The starting design is a 63-residue minibinder against a protein from unclassified Candidatus Saccharibacteria that contains an elongation factor G-binding protein C-terminal treble-clef zinc-finger domain.

Starting design: MKRVYFQVFDKNGKLLLKDSAKDLRDALQKTVDKFEVEEGDEIIVKVKKKENGKYIIEIPLEN

Target: MKTLNQNSFDTLLQDAGIKSRLRKDLKFVASTAHLIDSWNEYELLCIADRTNDKGVLLLQPASTLFVAPYELSRTIVDSKTGRQRAIICDFCYTWQPGSNAASITFTHPDDKRHIRFLCCGDLKCSQHVRTITSASIVSRSQLRENLSNEDRVERLKMKITELIDHIGARSTTS

The predicted pose of the binder on its target:
Amino acid sequence: MKTLNQNSFDTLLQDAGIKSRLRKDLKFVASTAHLIDSWNEYELLCIADRTNDKGVLLLQPASTLFVAPYELSRTIVDSKTGRQRAIICDFCYTWQPGSNAASITFTHPDDKRHIRFLCCGDLKCSQHVRTITSASIVSRSQLRENLSNEDRVERLKMKITELIDHIGARSTTS
Amino acid sequence: MKRVYFQVFDKNGKLLLKDSAKDLRDALQKTVDKFEVEEGDEIIVKVKKKENGKYIIEIPLEN
């Protein structure tokens, strides 16, 4: 297992084809992102820029690490009612009220197609499936599924595998 | 492309919604949208699995 630091992180992003402008924005924020030290314990980990509107996802459903740039929008409203729309996260299935909901957009590297999903606004899906966040505790009381944490982790891995394929995410291994 | 069919019932067995979806997440999303589940509501959505890939979702509507 390779330890990440600022230089190895920048190299990882370069190898995955992340553009220089985004890398510079993430390098500025990554100095405070101590979560990189434990990234191998996450199936999905976001490294966001200062605005929290864009960044990269580190995706590790198995042993291979994939990287994908994303853009995030937190203005999701129900067109019929005008109210903020609650969502079921496409990745972790956590029920999120409109205040914690987001739309995540990926641009497929080959054909430049925009691909959108509904997700947790905090992108803490790896923690939510382990029931260690207040959002996951609330979600379990409102949207009950007969699943263990381990079942939810396996579902997250499966959803991330599907995501990687759909968006054309790049592996960091050459 | 394989579709998932689902039905939503109240706790008394009344059919509230019958629809198709891409997967279970989409079925749950349609259910939450249809019944406007809000933060702080105590609506329990029970997911059941039935033979032939159908999902049965039960919403105990108390109000």
């Amino acid at each position: 297992m390779k330890t990440l630091n600022q230089n190895s992180f920048d190299t990882l992003l370069q190898d995955a084809g992340i553009k220089s402008r985004l890398r510079k924005d993430l390098k500025f924020v990554a100095s405070t992102a101590h979560l990189i030290d434990s990234w191998n314990e996450y199936e999905l980990l976001c490294i966001a820029d200062r605005t929290n509107d864009k960044g990269v996802l580190l995706l590790q459903p198995a042993s291979t690490l994939f990287v994908a740039p994303y853009e995030l929008s937190r203005t999701i409203v129900d067109s019929k009612t005008g109210r903020q729309r609650a969502i079921i996260c496409d990745f972790c299935y956590t029920w999120q009220p409109g205040s914690n909901a987001a739309s995540i957009t990926f641009t497929h590297p080959d054909d430049k197609r925009h691909i959108r999903f509904l997700c947790c606004g905090d992108l803490k899906c790896s923690q939510h499936v382990r029931t260690i966040t207040s959002a996951s505790i609330v979600s379990r009381s409102q949207l009950r599924e007969n699943l263990s944490n381990e079942d939810r982790v396996e579902r997250l891995k499966m959803k991330i595998t599907e995501l990687i394929d759909h968006i054309g995410a790049r592996s960091t291994t050459s | 492309m394989k579709r998932v069919y689902f039905q939503v019932f109240d706790k008394n067995g009344k059919l509230l919604l019958k629809d198709s979806a891409k997967d279970l997440r989409d079925a749950l999303q349609k259910t939450v949208d249809k019944f406007e589940v809000e933060e702080g509501d105590e609506i329990i959505v029970k997911v059941k699995k039935k033979e032939n890939g159908k999902y049965i979702i039960e919403i105990p509507l108390e109000n």

Residues numbered up to 63 here are the binder's, and higher numbers are the target's. The binder's first helix lies across target I88, Y93, W95 and L143, with salt bridges from R25 to D90 and from D33 to R85. The following loop hydrogen-bonds to Q142, and the third strand pairs with the backbone of R144.

All structures and binding outcomes here are computed, not measured.

## Mutant 1: L28E/E39A

L28E/E39A makes for a far worse predicted binder. Helix residue L28 rests against target L143, while loop residue E39 has no lasting contact. The mutant finds no reliable placement, plausibly because a charge enters a nonpolar patch, though the edits are not separated.

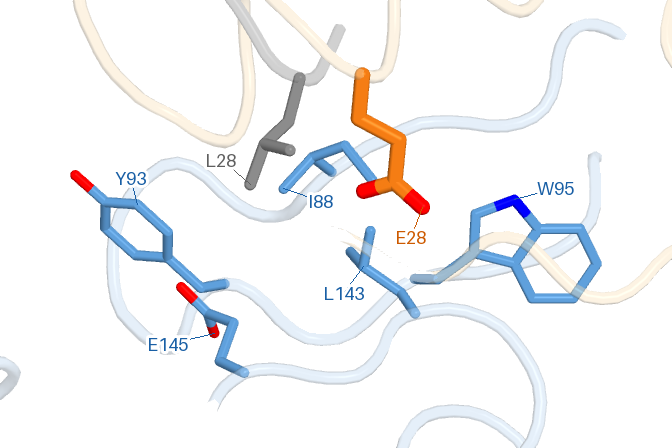
L28E laid onto the earlier pose near I88, Y93 and L143, with the old side chain gray, the new one orange and target residues blue. The close-ups each come from a single predicted structure, whose polar contacts are dashed; only those that persist from model to model count as bonds in the text.

## Mutant 2: R25L

The R25L mutant performs far worse in prediction than the current lead, still the starting design. From the helix, R25 pairs with D90, hydrogen-bonds to the I88 backbone and lies against C89 and Y93. Leucine can supply neither polar interaction, which may explain why no convincing complex emerges.

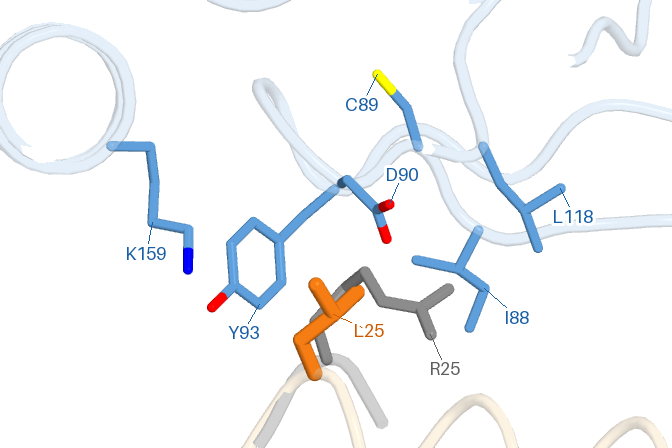
R25L beside target I88, C89, D90 and Y93.

## Mutant 3: R25N

Next is R25N, and predicted affinity worsens sharply. The binder's placement becomes uncertain. Asparagine can donate hydrogen bonds, but it is uncharged and probably too short to reach arginine's partners.

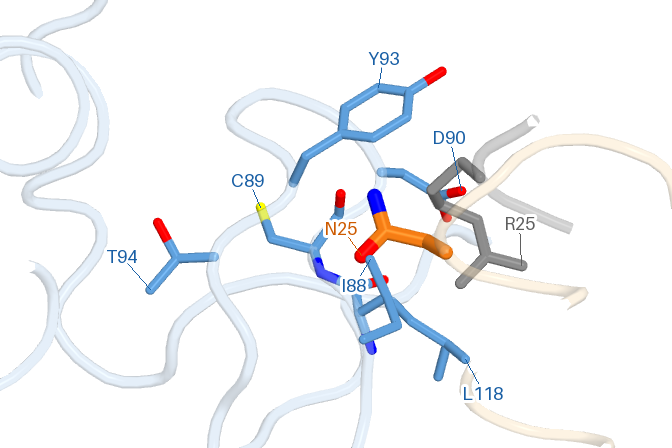
R25N laid onto the earlier pose, near target I88, D90 and Y93.

## Mutant 4: L28N

With L28N introduced, modelled affinity falls steeply. Replacing the leucine against L143 is enough by itself to leave the binding mode unresolved. Even an uncharged polar group seems ill suited to this hydrophobic patch.

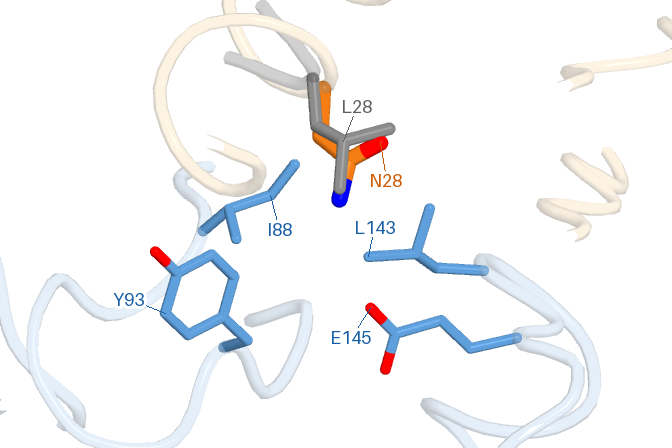
L28N beside target I88, Y93 and L143.

## Mutant 5: R25Y

For predicted binding, R25Y is strongly detrimental. No dependable arrangement appears. Tyrosine offers ample packing surface but no positive charge for D90, suggesting that bulk cannot replace arginine's chemistry.

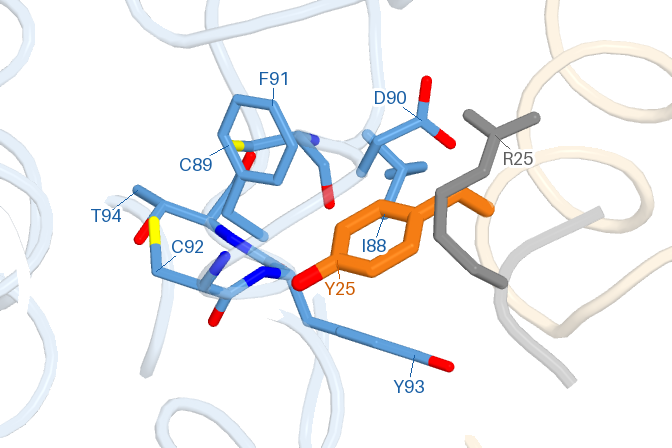
R25Y laid onto the earlier pose, near target I88, D90 and Y93.

## Mutant 6: V47E

V47E leaves computed affinity greatly improved over the current lead. Neither valine nor glutamate at this third-strand position keeps in contact with the target. Elsewhere, the R25 backbone gains a hydrogen bond to Y93, and I43 settles against W95. The effect may be indirect, as no contact at position 47 explains it. V47E is carried forward.

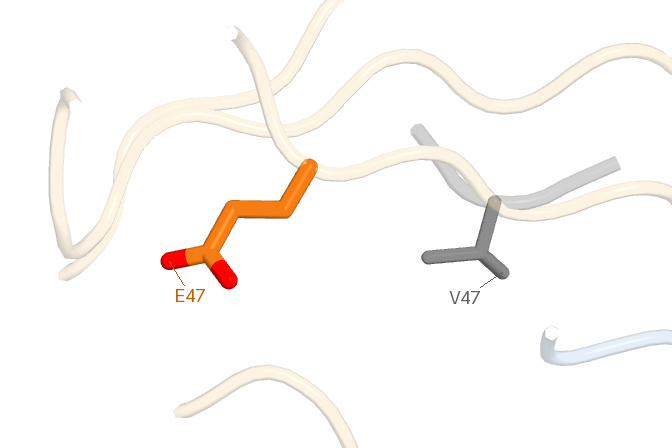
V47E, with the old binder laid onto the new pose and no target residue close enough to draw.

## Mutant 7: L24V/Q29R

L24V/Q29R is predicted to make a much poorer binder. In the current lead's helix, L24 leans on Y93 and Q29 hydrogen-bonds to the backbone of A86 and I88. The mutant cannot be placed reliably. Valine has less reach and arginine lacks glutamine's acceptor oxygen, so either edit could be responsible.

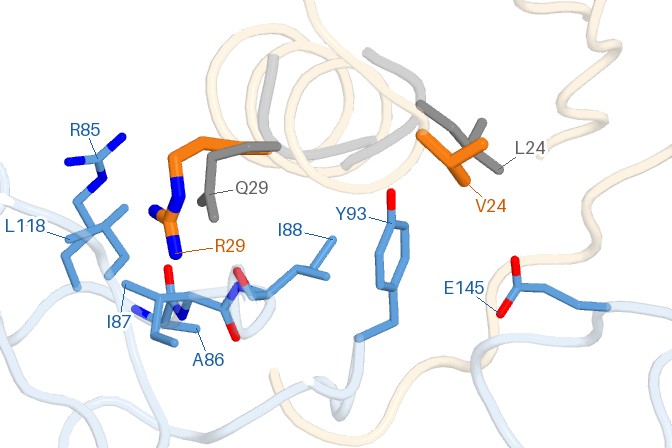
L24V/Q29R laid onto the earlier pose, near target A86, I88 and Y93.

## Mutant 8: R25Q/D41M

The R25Q/D41M mutant fares far worse than the current lead in the model, with no settled binding mode. Loop residue D41 only grazes W95 and Q142, whereas glutamine at 25 cannot keep the D90 salt bridge. The earlier single edits make R25Q the likelier cause.

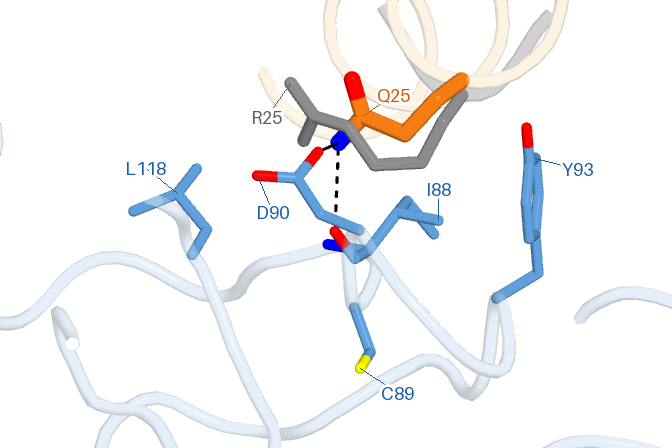
R25Q beside target I88, D90 and Y93.

## Mutant 9: L28M/G40D

Next comes L28M/G40D, and predicted affinity improves. Where L28 touches I88 and L143, M28 also reaches Y93 and E145, consistent with a longer, flexible side chain that stays nonpolar. Loop position 40 only brushes Q142, before and after. Elsewhere, V32 gains packing with R85 and A86, and E38 with R83, while E42 loses it with R144, and V45 with E145. Neither edit is isolated, and both join the current lead.

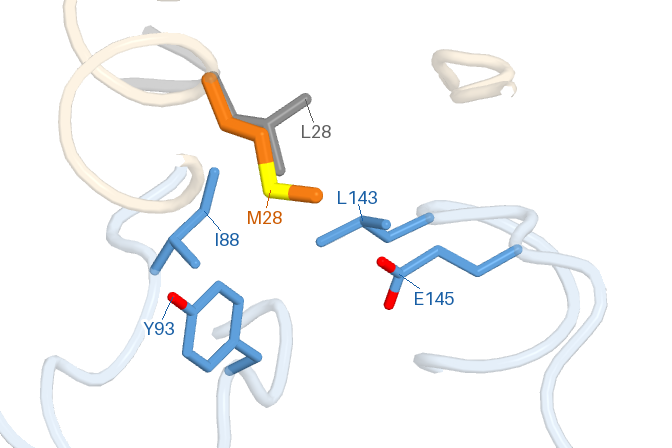
L28M among target I88, Y93, L143 and E145.

## Mutant 10: V45S

With V45S, expected affinity drops a long way, and the complex becomes uncertain. V45 bonds backbone to backbone with R144, which serine could also do in principle. Valine favors strand geometry, so its side chain may hold that backbone in position.

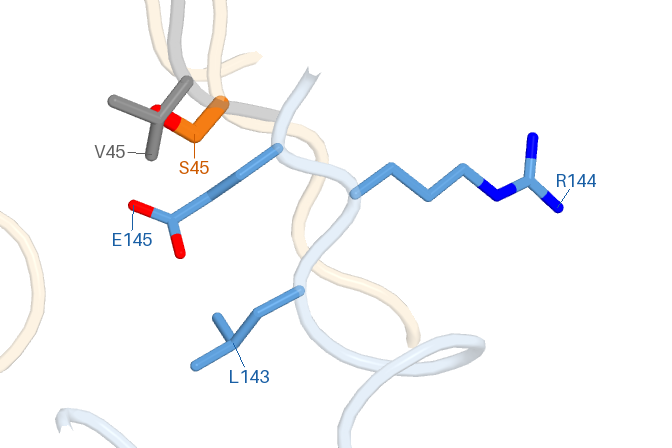
V45S beside target L143, R144 and E145.

## Mutant 11: V32L/K46M

As far as modelled binding goes, V32L/K46M is highly detrimental. Helix residue V32 nestles against R85, A86 and W95, while strand residue K46 has no persistent target partner. The mutant has no trustworthy placement. Leucine might crowd the site, but the pair cannot show which edit is at fault.

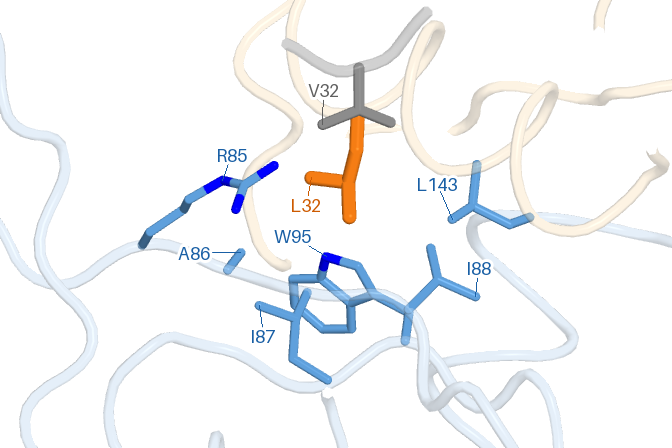
V32L near target R85, A86 and W95.

## Mutant 12: R25Y

R25Y, now made on the current lead, leaves predicted affinity greatly diminished. Once more no clear binding mode survives. The edits accumulated so far apparently cannot compensate for losing arginine's bonds to D90 and I88.

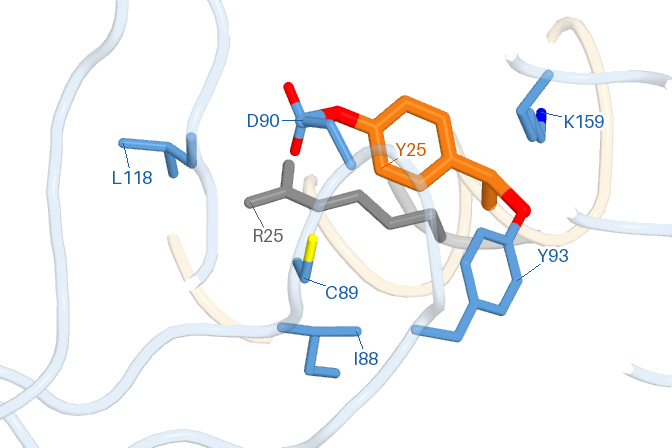
R25Y beside target I88, D90 and Y93.

## Mutant 13: R25A/D41P

R25A/D41P makes for a far weaker binder in prediction, with no credible placement. Alanine removes the side chain that engages D90 and I88. Proline constrains the loop where the D41 backbone bonds to Q142 in the current lead, and may add to the damage.

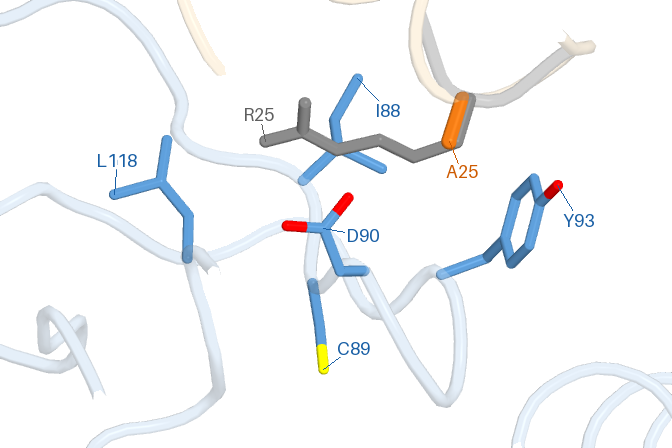
R25A laid onto the earlier pose, near target I88, D90 and Y93.

## Mutant 14: K46M

The K46M mutant is computed to perform far worse than the current lead. Neither side chain steadily touches the target, yet the binder shifts. It loses the D23 salt bridge to K159, along with the L24 packing and R25 backbone bond to Y93, while gaining contacts with I87, I88 and Q142. Local contacts do not explain the shift. Since K46M is this costly alone, mutant 11 says little about V32L.

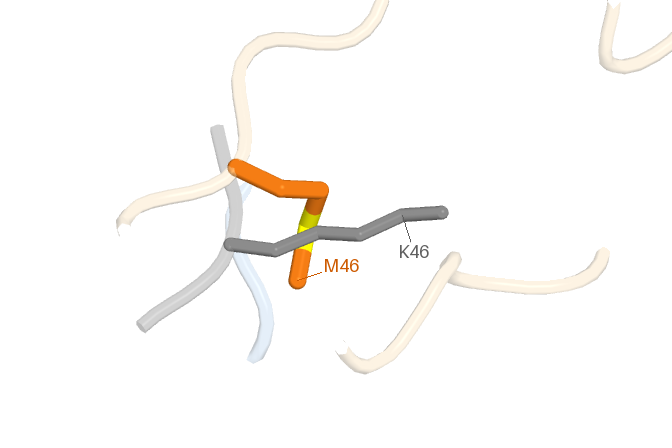
K46M, with no target residue close enough to draw.

## Mutant 15: E39L/E42Y

The next pair is E39L/E42Y, and modelled affinity improves. In the current lead's loop, E39 touches P97 and hydrogen-bonds to Q84, W95, G98 and Q142. L39 keeps the backbone bonds to W95 and Q142 and lies against A86 and P97, natural partners for leucine. Y42 retains contact with Q142 and trades the E42 salt bridge to R144 for packing, which suits an aromatic ring beside arginine. The packing that V32 and E38 gained in mutant 9 is lost. Both edits are carried forward, their separate contributions unknown.

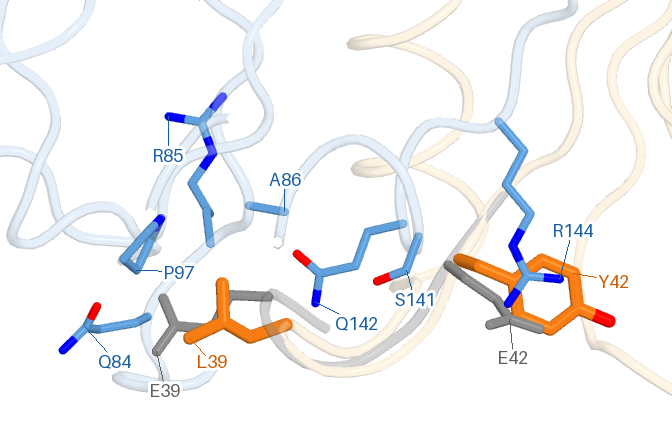
E39L/E42Y near target A86, P97, Q142 and R144.

## Mutant 16: L24F

With L24F in place, predicted affinity falls sharply. Leucine sits against Y93, but phenylalanine merely skims Y93 and E145. Although L39 gains contact with W95, the R25 backbone bond to Y93, the M28 contact with E145 and the E38 salt bridge to R83 disappear. The rigid ring probably fits this site poorly.

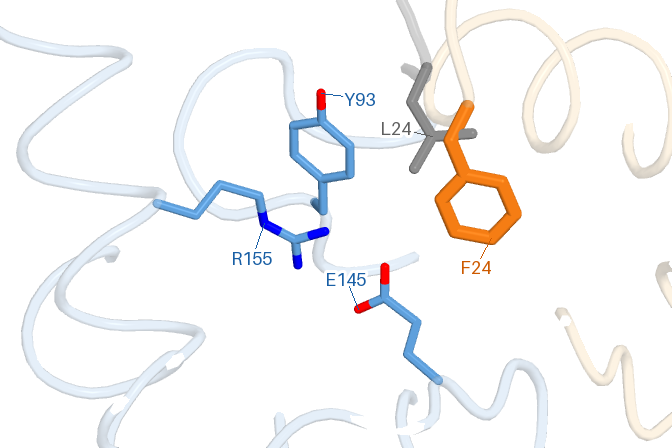
L24F near target Y93, E145 and R155.

## Mutant 17: D40I

For computed binding, D40I is severely detrimental. The faint contact with Q142 vanishes and the binder moves, gaining packing on I87 and I88 but losing the K159 salt bridge, the R25 backbone bond to Y93 and the M28 contact with Y93. Glycine and aspartate both tolerate turn conformations that branched isoleucine resists, so loop shape may be the cause.

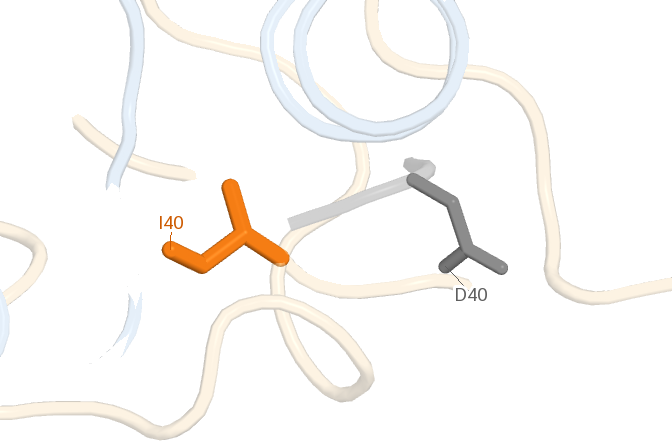
D40I, with the old binder laid onto the new pose and no target residue close enough to draw.

## Mutant 18: Q29R/D41S

Q29R/D41S leaves expected affinity far below that of the current lead, and the binder's position is unresolved. Q29 bonds to the backbone of A86 and I88, while D41 makes only glancing contact with W95 and Q142. Q29R, shared with mutant 7, is the stronger suspect, though it is never tested alone.

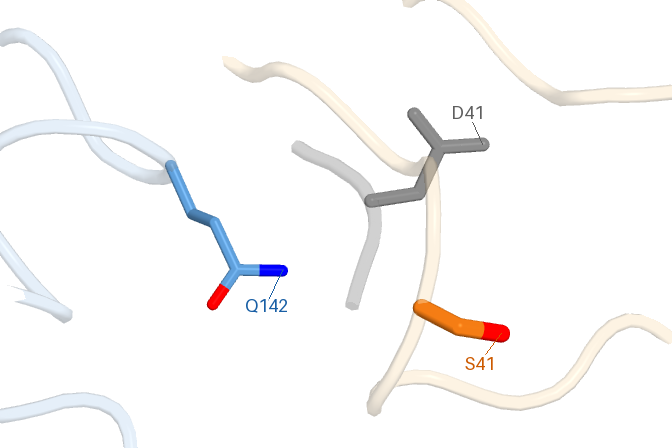
D41S near target Q142.

## The final design

The best design overall is mutant 15, which carries L28M/E39L/G40D/E42Y/V47E. It is predicted to bind far better than the start, with a confidently modelled interface.

Final design: MKRVYFQVFDKNGKLLLKDSAKDLRDAMQKTVDKFEVELDDYIIVKEKKKENGKYIIEIPLEN

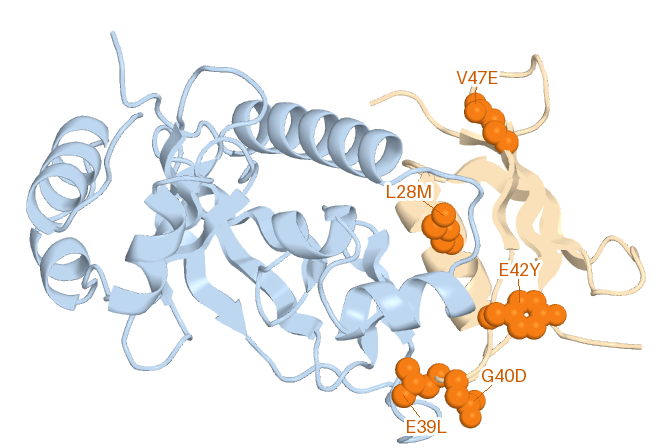
The final complex, with the target pale blue, the binder pale orange and side chains that differ from the start as orange spheres.

## What this target wants

On the binder's helix, the predictions favor arginine at 25 to engage target D90 and the I88 backbone. They favor leucine at 24 against Y93, and methionine or leucine at 28 against I88 and L143. Keeping Q29 for its bonds to the target backbone and V32 against W95 looks prudent, though both are changed only in paired edits.

In the loop and strand, the predictions favor leucine at 39 against A86 and P97 together with tyrosine at 42 against Q142 and R144. The backbones of I43 and V45 pair with that same stretch of target, with valine preferred to serine at 45. K46 and E47 are favored despite lacking steady target contacts.

The models argue against replacing R25, or placing a polar residue at 28, phenylalanine at 24, isoleucine at 40 or methionine at 46.